# Minibinder substitutions against a Reelin domain-containing protein

Target, from Meganyctiphanes norvegica: MWIPVSVLSWALVVGMASAHSTGAPAIACSDMTPLHGVDPQPPPSPYSLTYSEIGTGYNVVLEAAGGDSFKGFFIQAREPGTSNLIGAFNFDSSDIQYVDCSGGTNNAVTHTSSSEKTKIEVTWEPSIGFTGEAVFTASVVRAKTEFWVRQESDVIIIQS

Starting design, 63 residues: QSERIRRYARYYEQMDEEGREMARRIRELLEKGGDMSDEEETELFRLILVYFMKVEELEEAQQ

Predicted complex (target, then binder):
């Protein structure tokens, strides 16, 4: 049981202040983060993330092997080895919705429900004027706390 | 492997307040277990992925 006890009477989550007062409850001193024991699975992910050229963009597929499935996903495109997001996605499915990351538009996609899925298919166009390397990343939840973070596709060379 | 997993748990203290709120919400939802609605489960899975992508970004910034 975690009860913040400060002279201000404000409730703080355990360990969140940069300085714990000497009056902090023993729970705060002995506690772990809220997500202790919740960790990603080690690589490799059991899911495939592939692409193929289509017009001026790419078809991007996240897929489970036969007999397997996933309940959640998050897909982005970035410059390899960076957090720089590039391009925009499009899709034609009620299983998929946009997320606008880092001030961009339509630059990430995620699930709309926790129903079991075996295949997610989107299209992607690079940013206008972008030249360089790109990679797709997928983060995938199979169930509860069984998940993989930022599995990468092969690298794409984009020439404008 | 287990060292990498323990590293992810420790990054909670390095998160901004939004990230720490995500972690608390994830724990809250996990504790509901079978009482979670479909909408809550959908939220849970999105929060887990977003939170742990933030953890990896923090780790990469420290290499």
């Amino acid at each position: 049981m975690w009860i913040p006890v400060s002279v201000l009477s404000w409730a703080l989550v355990v360990g969140m202040a940069s300085a714990h007062s000497t009056g902090a409850p023993a729970i705060a001193c002995s506690d772990m983060t809220p997500l202790h024991g919740v960790d990603p699975q080690p690589p490799p992910s059991p899911y495939s993330l592939t692409y193929s050229e289509i017009g001026t963009g790419y078809n991007v597929v996240l897929e489970a092997a036969g007999g397997d499935s996933f309940k959640g996903f998050f897909i982005q495109a970035r410059e390899p080895g960076t957090s720089n997001l590039i391009g925009a996605f499009n899709f034609d499915s009620s299983d998929i919705q946009y997320v606008d990351c880092s001030g961009g538009t339509n630059n990430a996609v995620t699930h709309t429900s926790s129903s079991e899925k075996t295949k997610i298919e989107v299209t992607w166009e690079p940013s206008i004027g972008f030249t360089g390397e790109a990679v797709f990343t997928a983060s995938v939840v199979r169930a509860k706390t069984e998940f993989w973070v930022r599995q990468e596709s092969d690298v794409i060379i984009i020439q404008s | 492997q287990s060292e990498r997993i323990r590293r992810y748990a420790r990054y909670y203290e390095q998160m901004d307040e939004e990230g720490r709120e995500m972690a608390r919400r994830i724990r809250e939802l996990l504790e509901k277990g079978g009482d979670m609605s479909d909408e809550e489960e959908t939220e849970l899975f999105r929060l887990i992925l977003v939170y742990f992508m933030k953890v990896e970004e923090l780790e990469e910034a420290q290499q």

The binder's helix 3 lies across target strands bearing Phe73, Phe74, Val141 and Phe147, reaching from Ser114 to Arg150. Helices 1 and 2 meet the target's Pro34–Pro40 stretch. All structures and outcomes here are computed, and none is measured.

## Round 1: Tyr12Phe, Phe45Leu, Glu57Asp, Glu60Asp

In helix 1, Tyr12 touches target Thr33 and Pro34. In helix 3, Phe45 rests against target Lys71, Ser114, Val141, Ala143 and Lys144, Glu57 grazes target Arg150, and Glu60 pairs with it.

The set is computed to be favorable and becomes the working design. The pose shifts: Phe12 meets target Met32, Leu45 keeps most of the ring's contacts, and Asp57 takes over from position 60 at Arg150. Binder Glu41 gains a salt bridge to target Lys71. No single substitution can be credited.

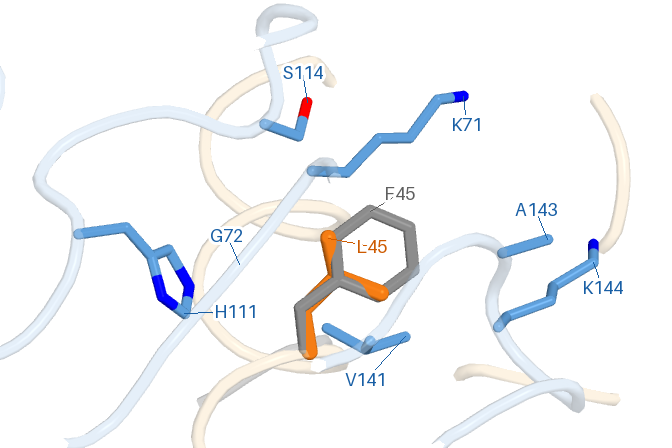
Phe45Leu near target Lys71, Ser114 and Val141, with the old side chain gray, the new one orange and target residues blue. Here and below, any dashes link polar atoms that lie close in one sampled model; the text follows the consensus of the predictions, so the two can differ.

## Round 2: Phe12Tyr, Leu45Gln

Phe12 lies on target Met32, and Leu45 on target Lys71, Ser114, Val141 and Lys144.

Predicted binding is much weaker. Tyr12 moves to Pro34, Gln45 loses Lys144, and binder Glu41 loses its hydrogen bond to Ser114. A polar amide probably sits poorly against Val141, though Tyr12 may contribute.

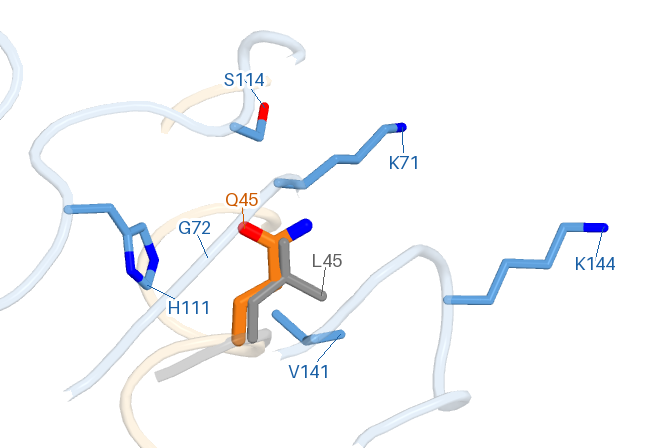
Leu45Gln beside target Lys71, Ser114 and Val141.

## Round 3: Ala23Ile, Arg27Tyr, Thr42His, Glu56Tyr

In helix 2, Ala23 grazes target Pro34 and Leu35, and Arg27 touches Pro34. In helix 3, Thr42 hydrogen-bonds to target His111 and Ser114, and Glu56 pairs with target Arg150.

This is a far poorer predicted binder. Ile23 and Tyr27 reach Leu35, His42 leans on target His111–Ser113 without the hydrogen bonds, and Tyr56 offers only packing. Added bulk apparently fails to replace the polar contacts.

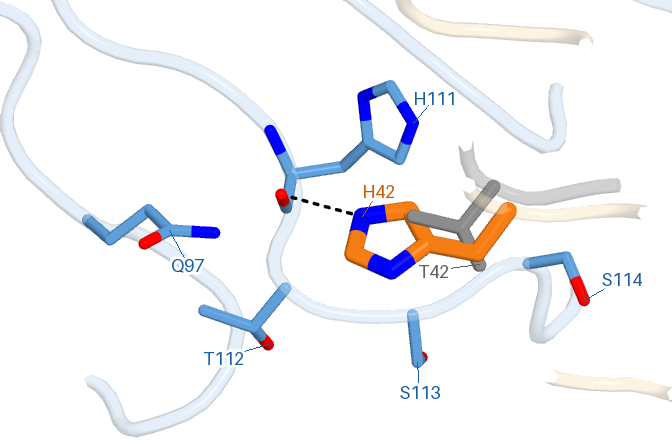
Thr42His alongside target His111, Thr112, Ser113 and Ser114.

## Round 4: Arg24Leu, Arg27Lys

Arg24, in helix 2, has no lasting target contact, while Arg27 touches target Pro34.

Predicted binding is essentially unchanged, and the working design stays. Leu24 remains free. Lys27 adds a salt bridge to target Asp31, perhaps offset by binder Tyr51 and Phe52 leaving target Leu35.

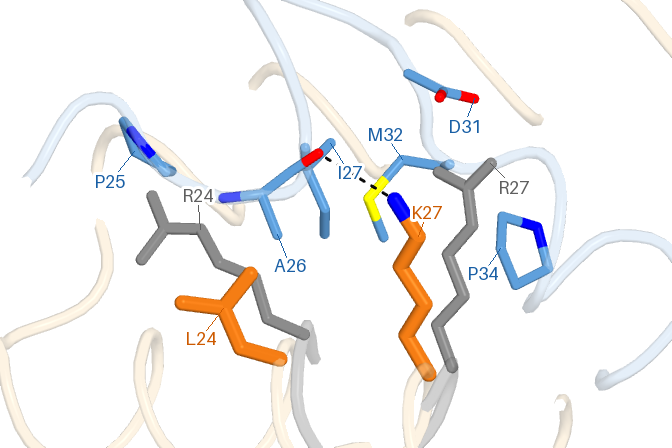
Arg27Lys and Arg24Leu near target Pro25, Asp31 and Pro34.

## Round 5: Arg46Glu, Asp57Met

In helix 3, Arg46 touches target Thr110 and hydrogen-bonds to the target's His111 backbone. Asp57 pairs with target Arg150.

The pair is expected to hurt badly, and no reliable pose emerges. Glutamate cannot donate that hydrogen bond and methionine cannot form a salt bridge, so either could be responsible.

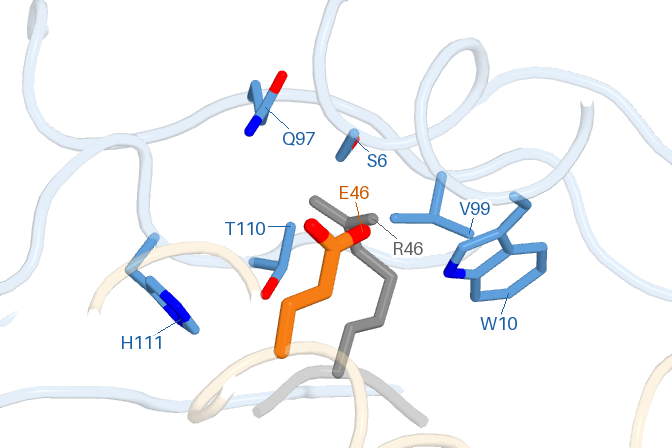
Arg46Glu near target Gln97, Thr110 and His111.

## Round 6: Glu41Asp, Ile48Gln

Glu41 binds target Lys71 and Ser114, and Ile48 rests on target Phe147.

The result is computed to be unfavorable. In a shifted pose, the shorter Asp41 keeps Ser114 but pairs with target Lys144 instead of Lys71. Gln48 trades Phe147 for a hydrogen bond to the Lys144 backbone. The new polar contacts may not repay the lost hydrophobic one.

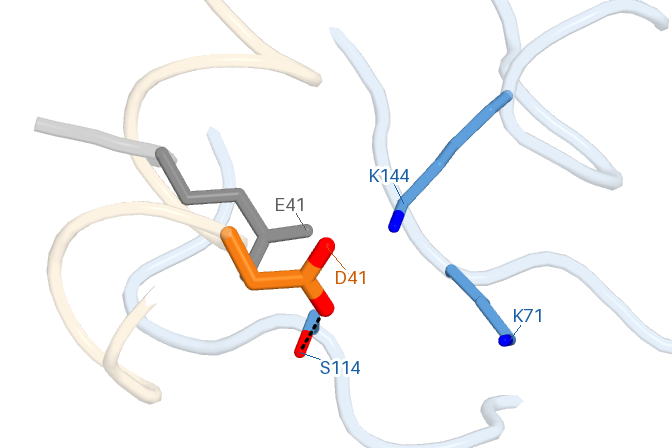
Glu41Asp among target Lys71, Ser114 and Lys144.

## Round 7: Arg46Ser, Leu49Glu

Arg46 reaches target Thr110 and His111. Leu49 sits at the center of the interface, among target Phe73, Ser139, Val140, Val141 and Phe147.

Predicted binding is far weaker, with no dependable placement. Burying a carboxylate in this nonpolar patch is probably costly, and serine lacks arginine's reach.

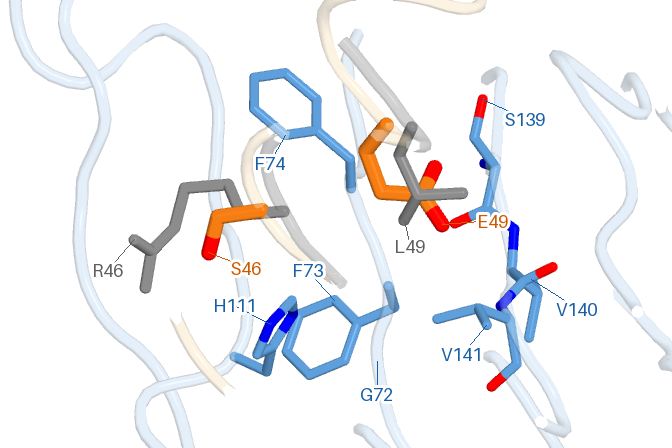
Leu49Glu and Arg46Ser overlaid on the earlier pose, near target Phe73, His111 and Val141.

## Round 8: Arg27Lys, Met53Val

Arg27 touches target Pro34, and Met53, in helix 3, spans target Phe74, Val149 and Arg150.

This better predicted binder becomes the working design. Lys27 keeps Pro34, Val53 keeps Phe74 and Arg150, and binder Tyr8 gains target His36. Since Arg27Lys belongs to the neutral pair in round 4, the compact valine is the likelier cause, though the contacts do not show why.

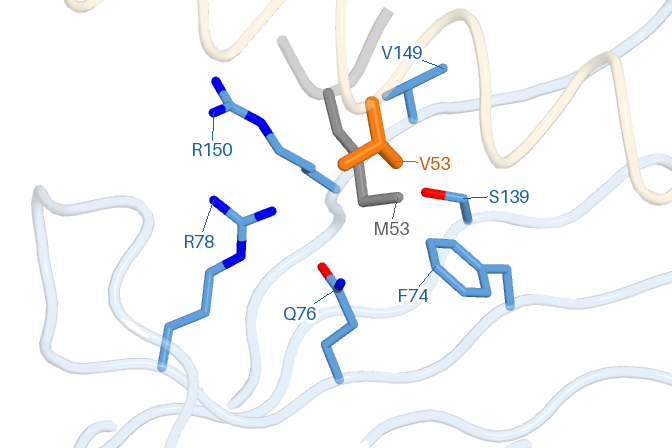
Met53Val beside target Phe74, Val149 and Arg150.

## Round 9: Arg4Leu, Lys27Tyr

Arg4, in helix 1, forms a salt bridge with target Asp39, and Lys27 touches target Pro34.

These substitutions are expected to hurt. Leu4 rests on target His36, and Tyr27 still touches only Pro34. Losing the charge pair is a plausible cause, although it is not isolated.

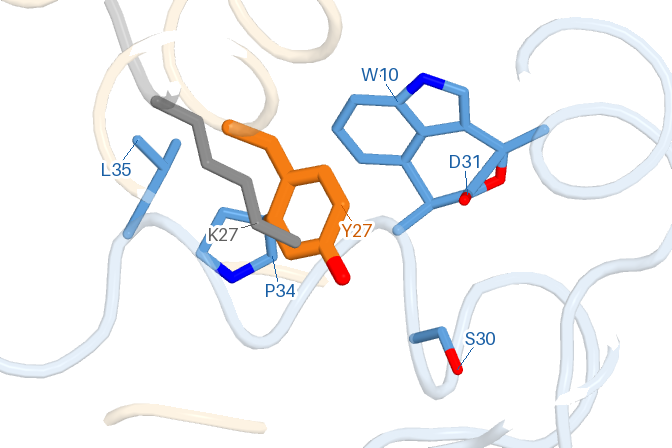
Lys27Tyr near target Asp31, Pro34 and Leu35.

## Round 10: Tyr8His, Lys27Phe, Leu44Lys, Glu56Met

Tyr8 contacts target His36 and Asp39, and Lys27 target Pro34. Leu44 brushes target Lys144, while Glu56 touches target Val149 and pairs with Arg150.

Predicted binding is stronger, and all four enter the working design. His8 keeps the hydrogen bond to Asp39, Lys44 is free, and Met56 lies along Val149 and Arg150. Phe27 spreads over target Met32, Pro34 and Leu35. That broader nonpolar contact may explain the gain, but credit belongs to the set.

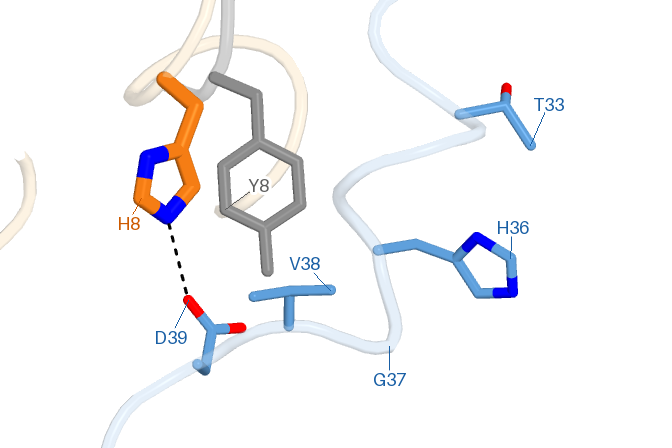
Tyr8His beside target His36, Val38 and Asp39.

## Round 11: Arg24Glu, Glu31Lys, Leu45Ser, Leu49Gln

In helix 2, Arg24 skims target Pro25 and Glu31 is free. Leu45 and Leu49 both cover target Val141, with Leu49 also meeting target Phe73, Phe74 and Phe147.

The combination is computed to be strongly unfavorable and yields no trustworthy pose. Making both leucines polar probably removes the interface's hydrophobic core.

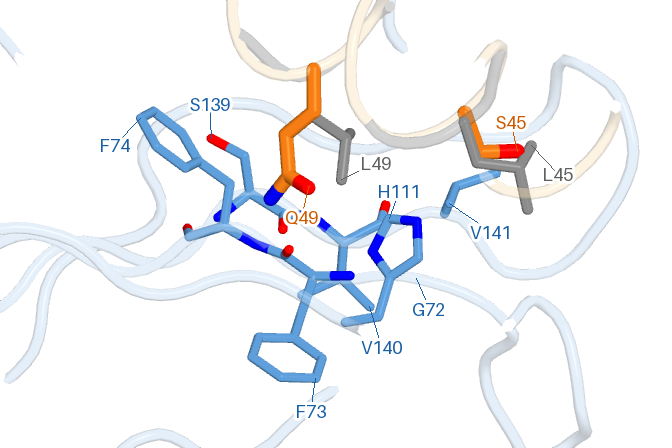
Leu49Gln and Leu45Ser overlaid on the earlier pose, near target Phe73, Phe74 and Val141.

## Round 12: His8Tyr, Arg24Glu, Met56Glu, Asp57Gln

His8 hydrogen-bonds to target Asp39, and Arg24 skims target Pro25. Met56 touches target Val149 and Arg150, and Asp57 pairs with target Arg78 and Arg150.

The variant is a much poorer predicted binder. Tyr8 adds a hydrogen bond to the target's Val38 backbone, Glu24 is free, and Glu56 pairs with Arg150, but Gln57 only touches target Ser83. Removing the charge between the arginines is the leading suspect.

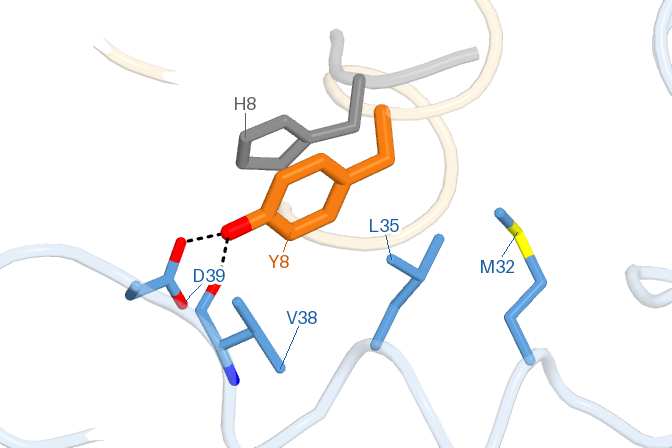
His8Tyr near target Leu35, Val38 and Asp39.

## Round 13: Phe27Leu, Glu28His, Leu45Arg, Ile48Phe

Phe27 covers target Met32, Pro34 and Leu35, while its neighbor Glu28 is free. Leu45 meets target Lys71, Ser114 and Val141, and Ile48 target Phe147.

Predicted binding is much weaker, and the pose is uncertain. Arg45 would bring positive charge beside Lys71 and Phe48 could crowd Phe147, but their effects cannot be separated.

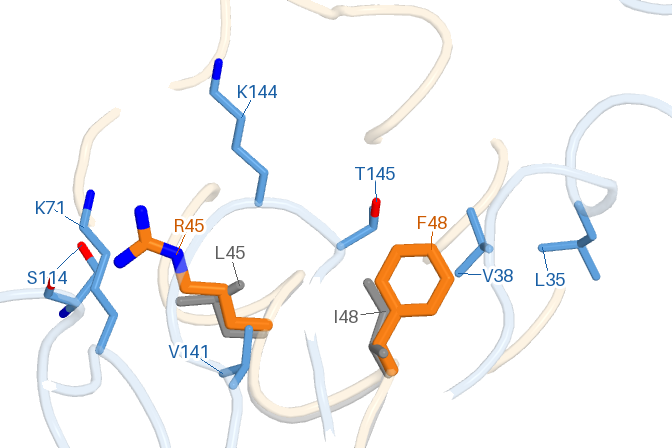
Leu45Arg and Ile48Phe overlaid on the earlier pose, near target Lys71, Val141 and Lys144.

## Round 14: Ile5Met, Glu31Asn

Ile5, in helix 1, touches target His36, and Glu31 makes no lasting contact.

The pair is computed to be about neutral and is not kept. Met5 additionally reaches target Met32, while Asn31 stays free. Extra contact at this edge seems to matter little.

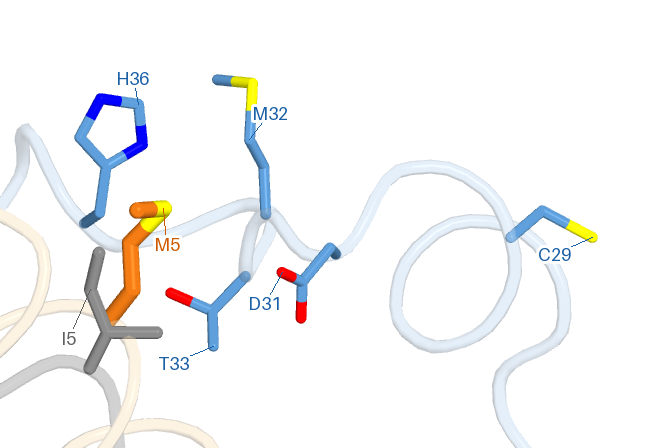
Ile5Met beside target Met32 and His36.

## Round 15: Leu45Phe, Arg46Glu

Leu45 contacts target Lys71, Ser114 and Val141, and Arg46 lies against target Thr110.

This is expected to hurt severely, leaving no convincing pose. The starting design docks with Phe45, so suspicion falls mainly on Glu46, which also appears in round 5.

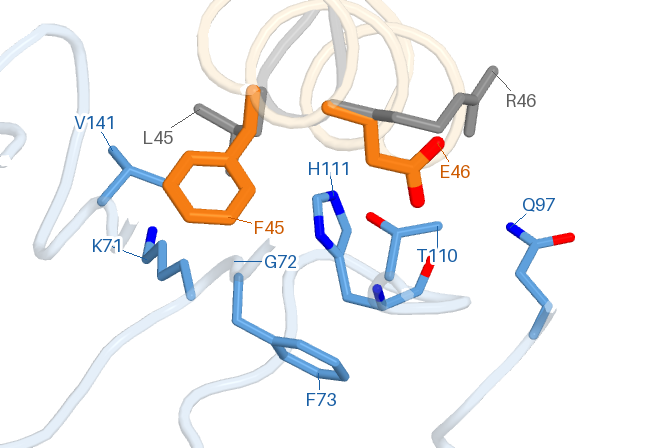
Leu45Phe and Arg46Glu overlaid on the earlier pose, near target Lys71, Thr110 and Val141.

## Round 16: Leu45Phe, Arg46Glu, Val50Ile, Phe52Asp

The previous pair, facing target Val141 and Thr110, returns with two more helix 3 substitutions. Val50 touches target Phe74, and Phe52 touches target Val38, Pro40 and Phe147.

Predicted binding is again far weaker than the working design's, without a reliable pose. Aspartate should suit that nonpolar patch poorly, but the repeated pair alone suffices to lose the pose.

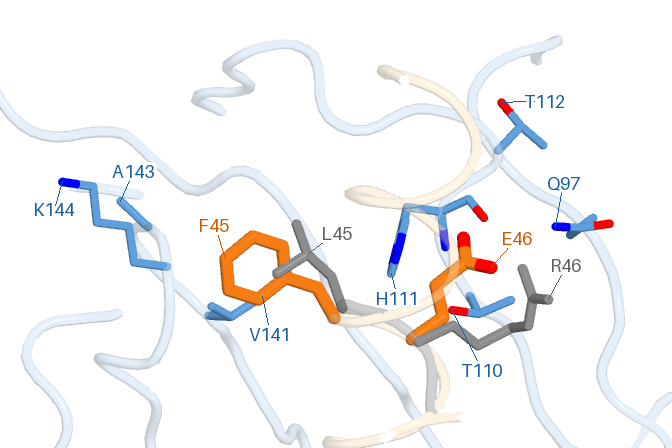
Leu45Phe and Arg46Glu overlaid on the earlier pose, near target Thr110, His111 and Lys144.

## Round 17: Gln1Met, Glu41Thr, Leu49Met, Val53Leu

The terminal Gln1 brushes target His36, and Glu41 binds target Lys71 and Ser114. Leu49 fills the central patch, and Val53 touches target Phe74 and Arg150.

The set is computed to be highly unfavorable, with no settled placement. Threonine cannot form the salt bridge, and Met49 and Leu53, although hydrophobic, may have the wrong shapes together.

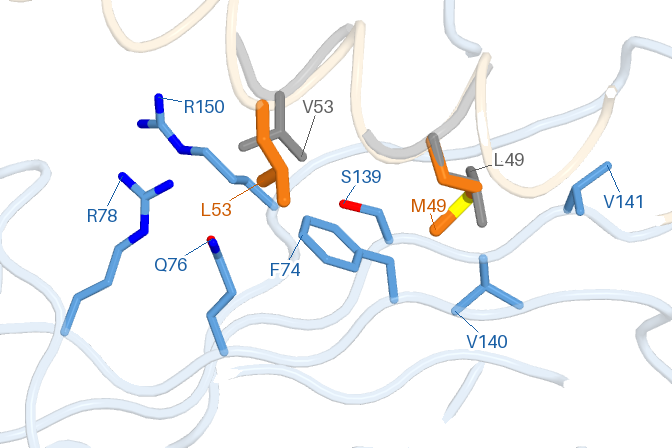
Leu49Met and Val53Leu overlaid on the earlier pose, near target Phe74, Val141 and Arg150.

## Round 18: Phe12Tyr, Glu31Lys, Thr42Ala, Met56Glu

Phe12 touches target Met32, and Glu31 is free. Thr42 contacts target His111, Ser113 and Ser114, and Met56 target Val149 and Arg150.

Predicted binding is about the same, so the working design stays. Tyr12 only grazes Met32, Lys31 is free, and Ala42 keeps His111 and Ser113. Glu56 pairs with Arg150, perhaps offsetting the bonds binder Glu41 loses. Tolerance of Tyr12 and Glu56 here points further toward Gln45 in round 2 and Gln57 in round 12.

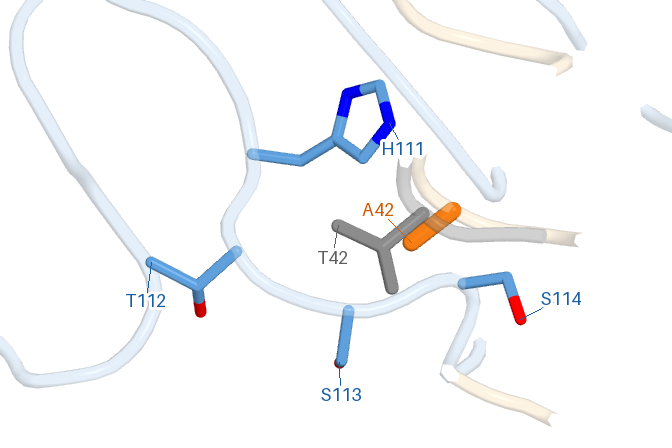
Thr42Ala alongside target His111, Ser113 and Ser114.

## The final design

The best design carries the substitutions from rounds 1, 8 and 10. It is a far better predicted binder than the start, with a confidently modelled interface.

Final sequence: QSERIRRHARYFEQMDEEGREMARRIFELLEKGGDMSDEEETEKLRLILVYFVKVMDLEDAQQ

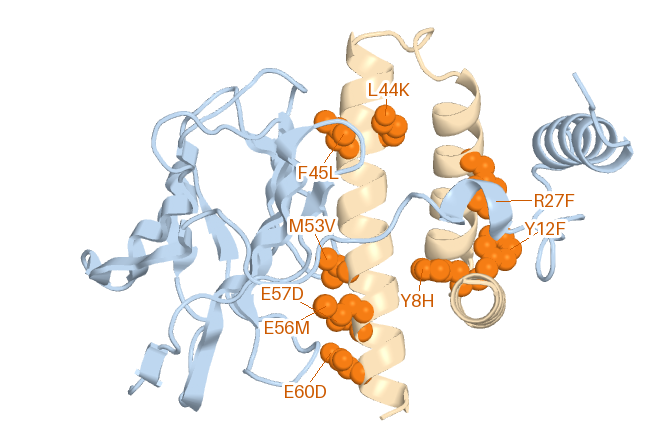
The whole final complex, with the target pale blue, the binder pale orange and side chains that differ from the start as orange spheres.

## What this target wants

The predictions favor a hydrophobic face on binder helix 3, with Leu45, Ile48, Leu49, Phe52 and a compact Val53 covering the target's Phe73, Phe74, Val141 and Phe147. Charges flank it: binder Glu41 meets target Lys71, and binder Asp57 meets target Arg78 and Arg150. Binder Arg46 lies by target Thr110, and every variant replacing it loses a dependable pose.

On the other helices, the predictions favor Phe27 over target Met32, Pro34 and Leu35, with Arg4 and His8 facing target Asp39. Binder positions 5, 24 and 31 appear tolerant, position 42 accepts threonine or alanine, and position 56 methionine or glutamate.

Since substitutions come in groups, these preferences are inferences. They argue against polar or charged side chains at binder positions 45, 48 and 49, bulk at 42, and removing the charges at 4, 41, 46 or 57.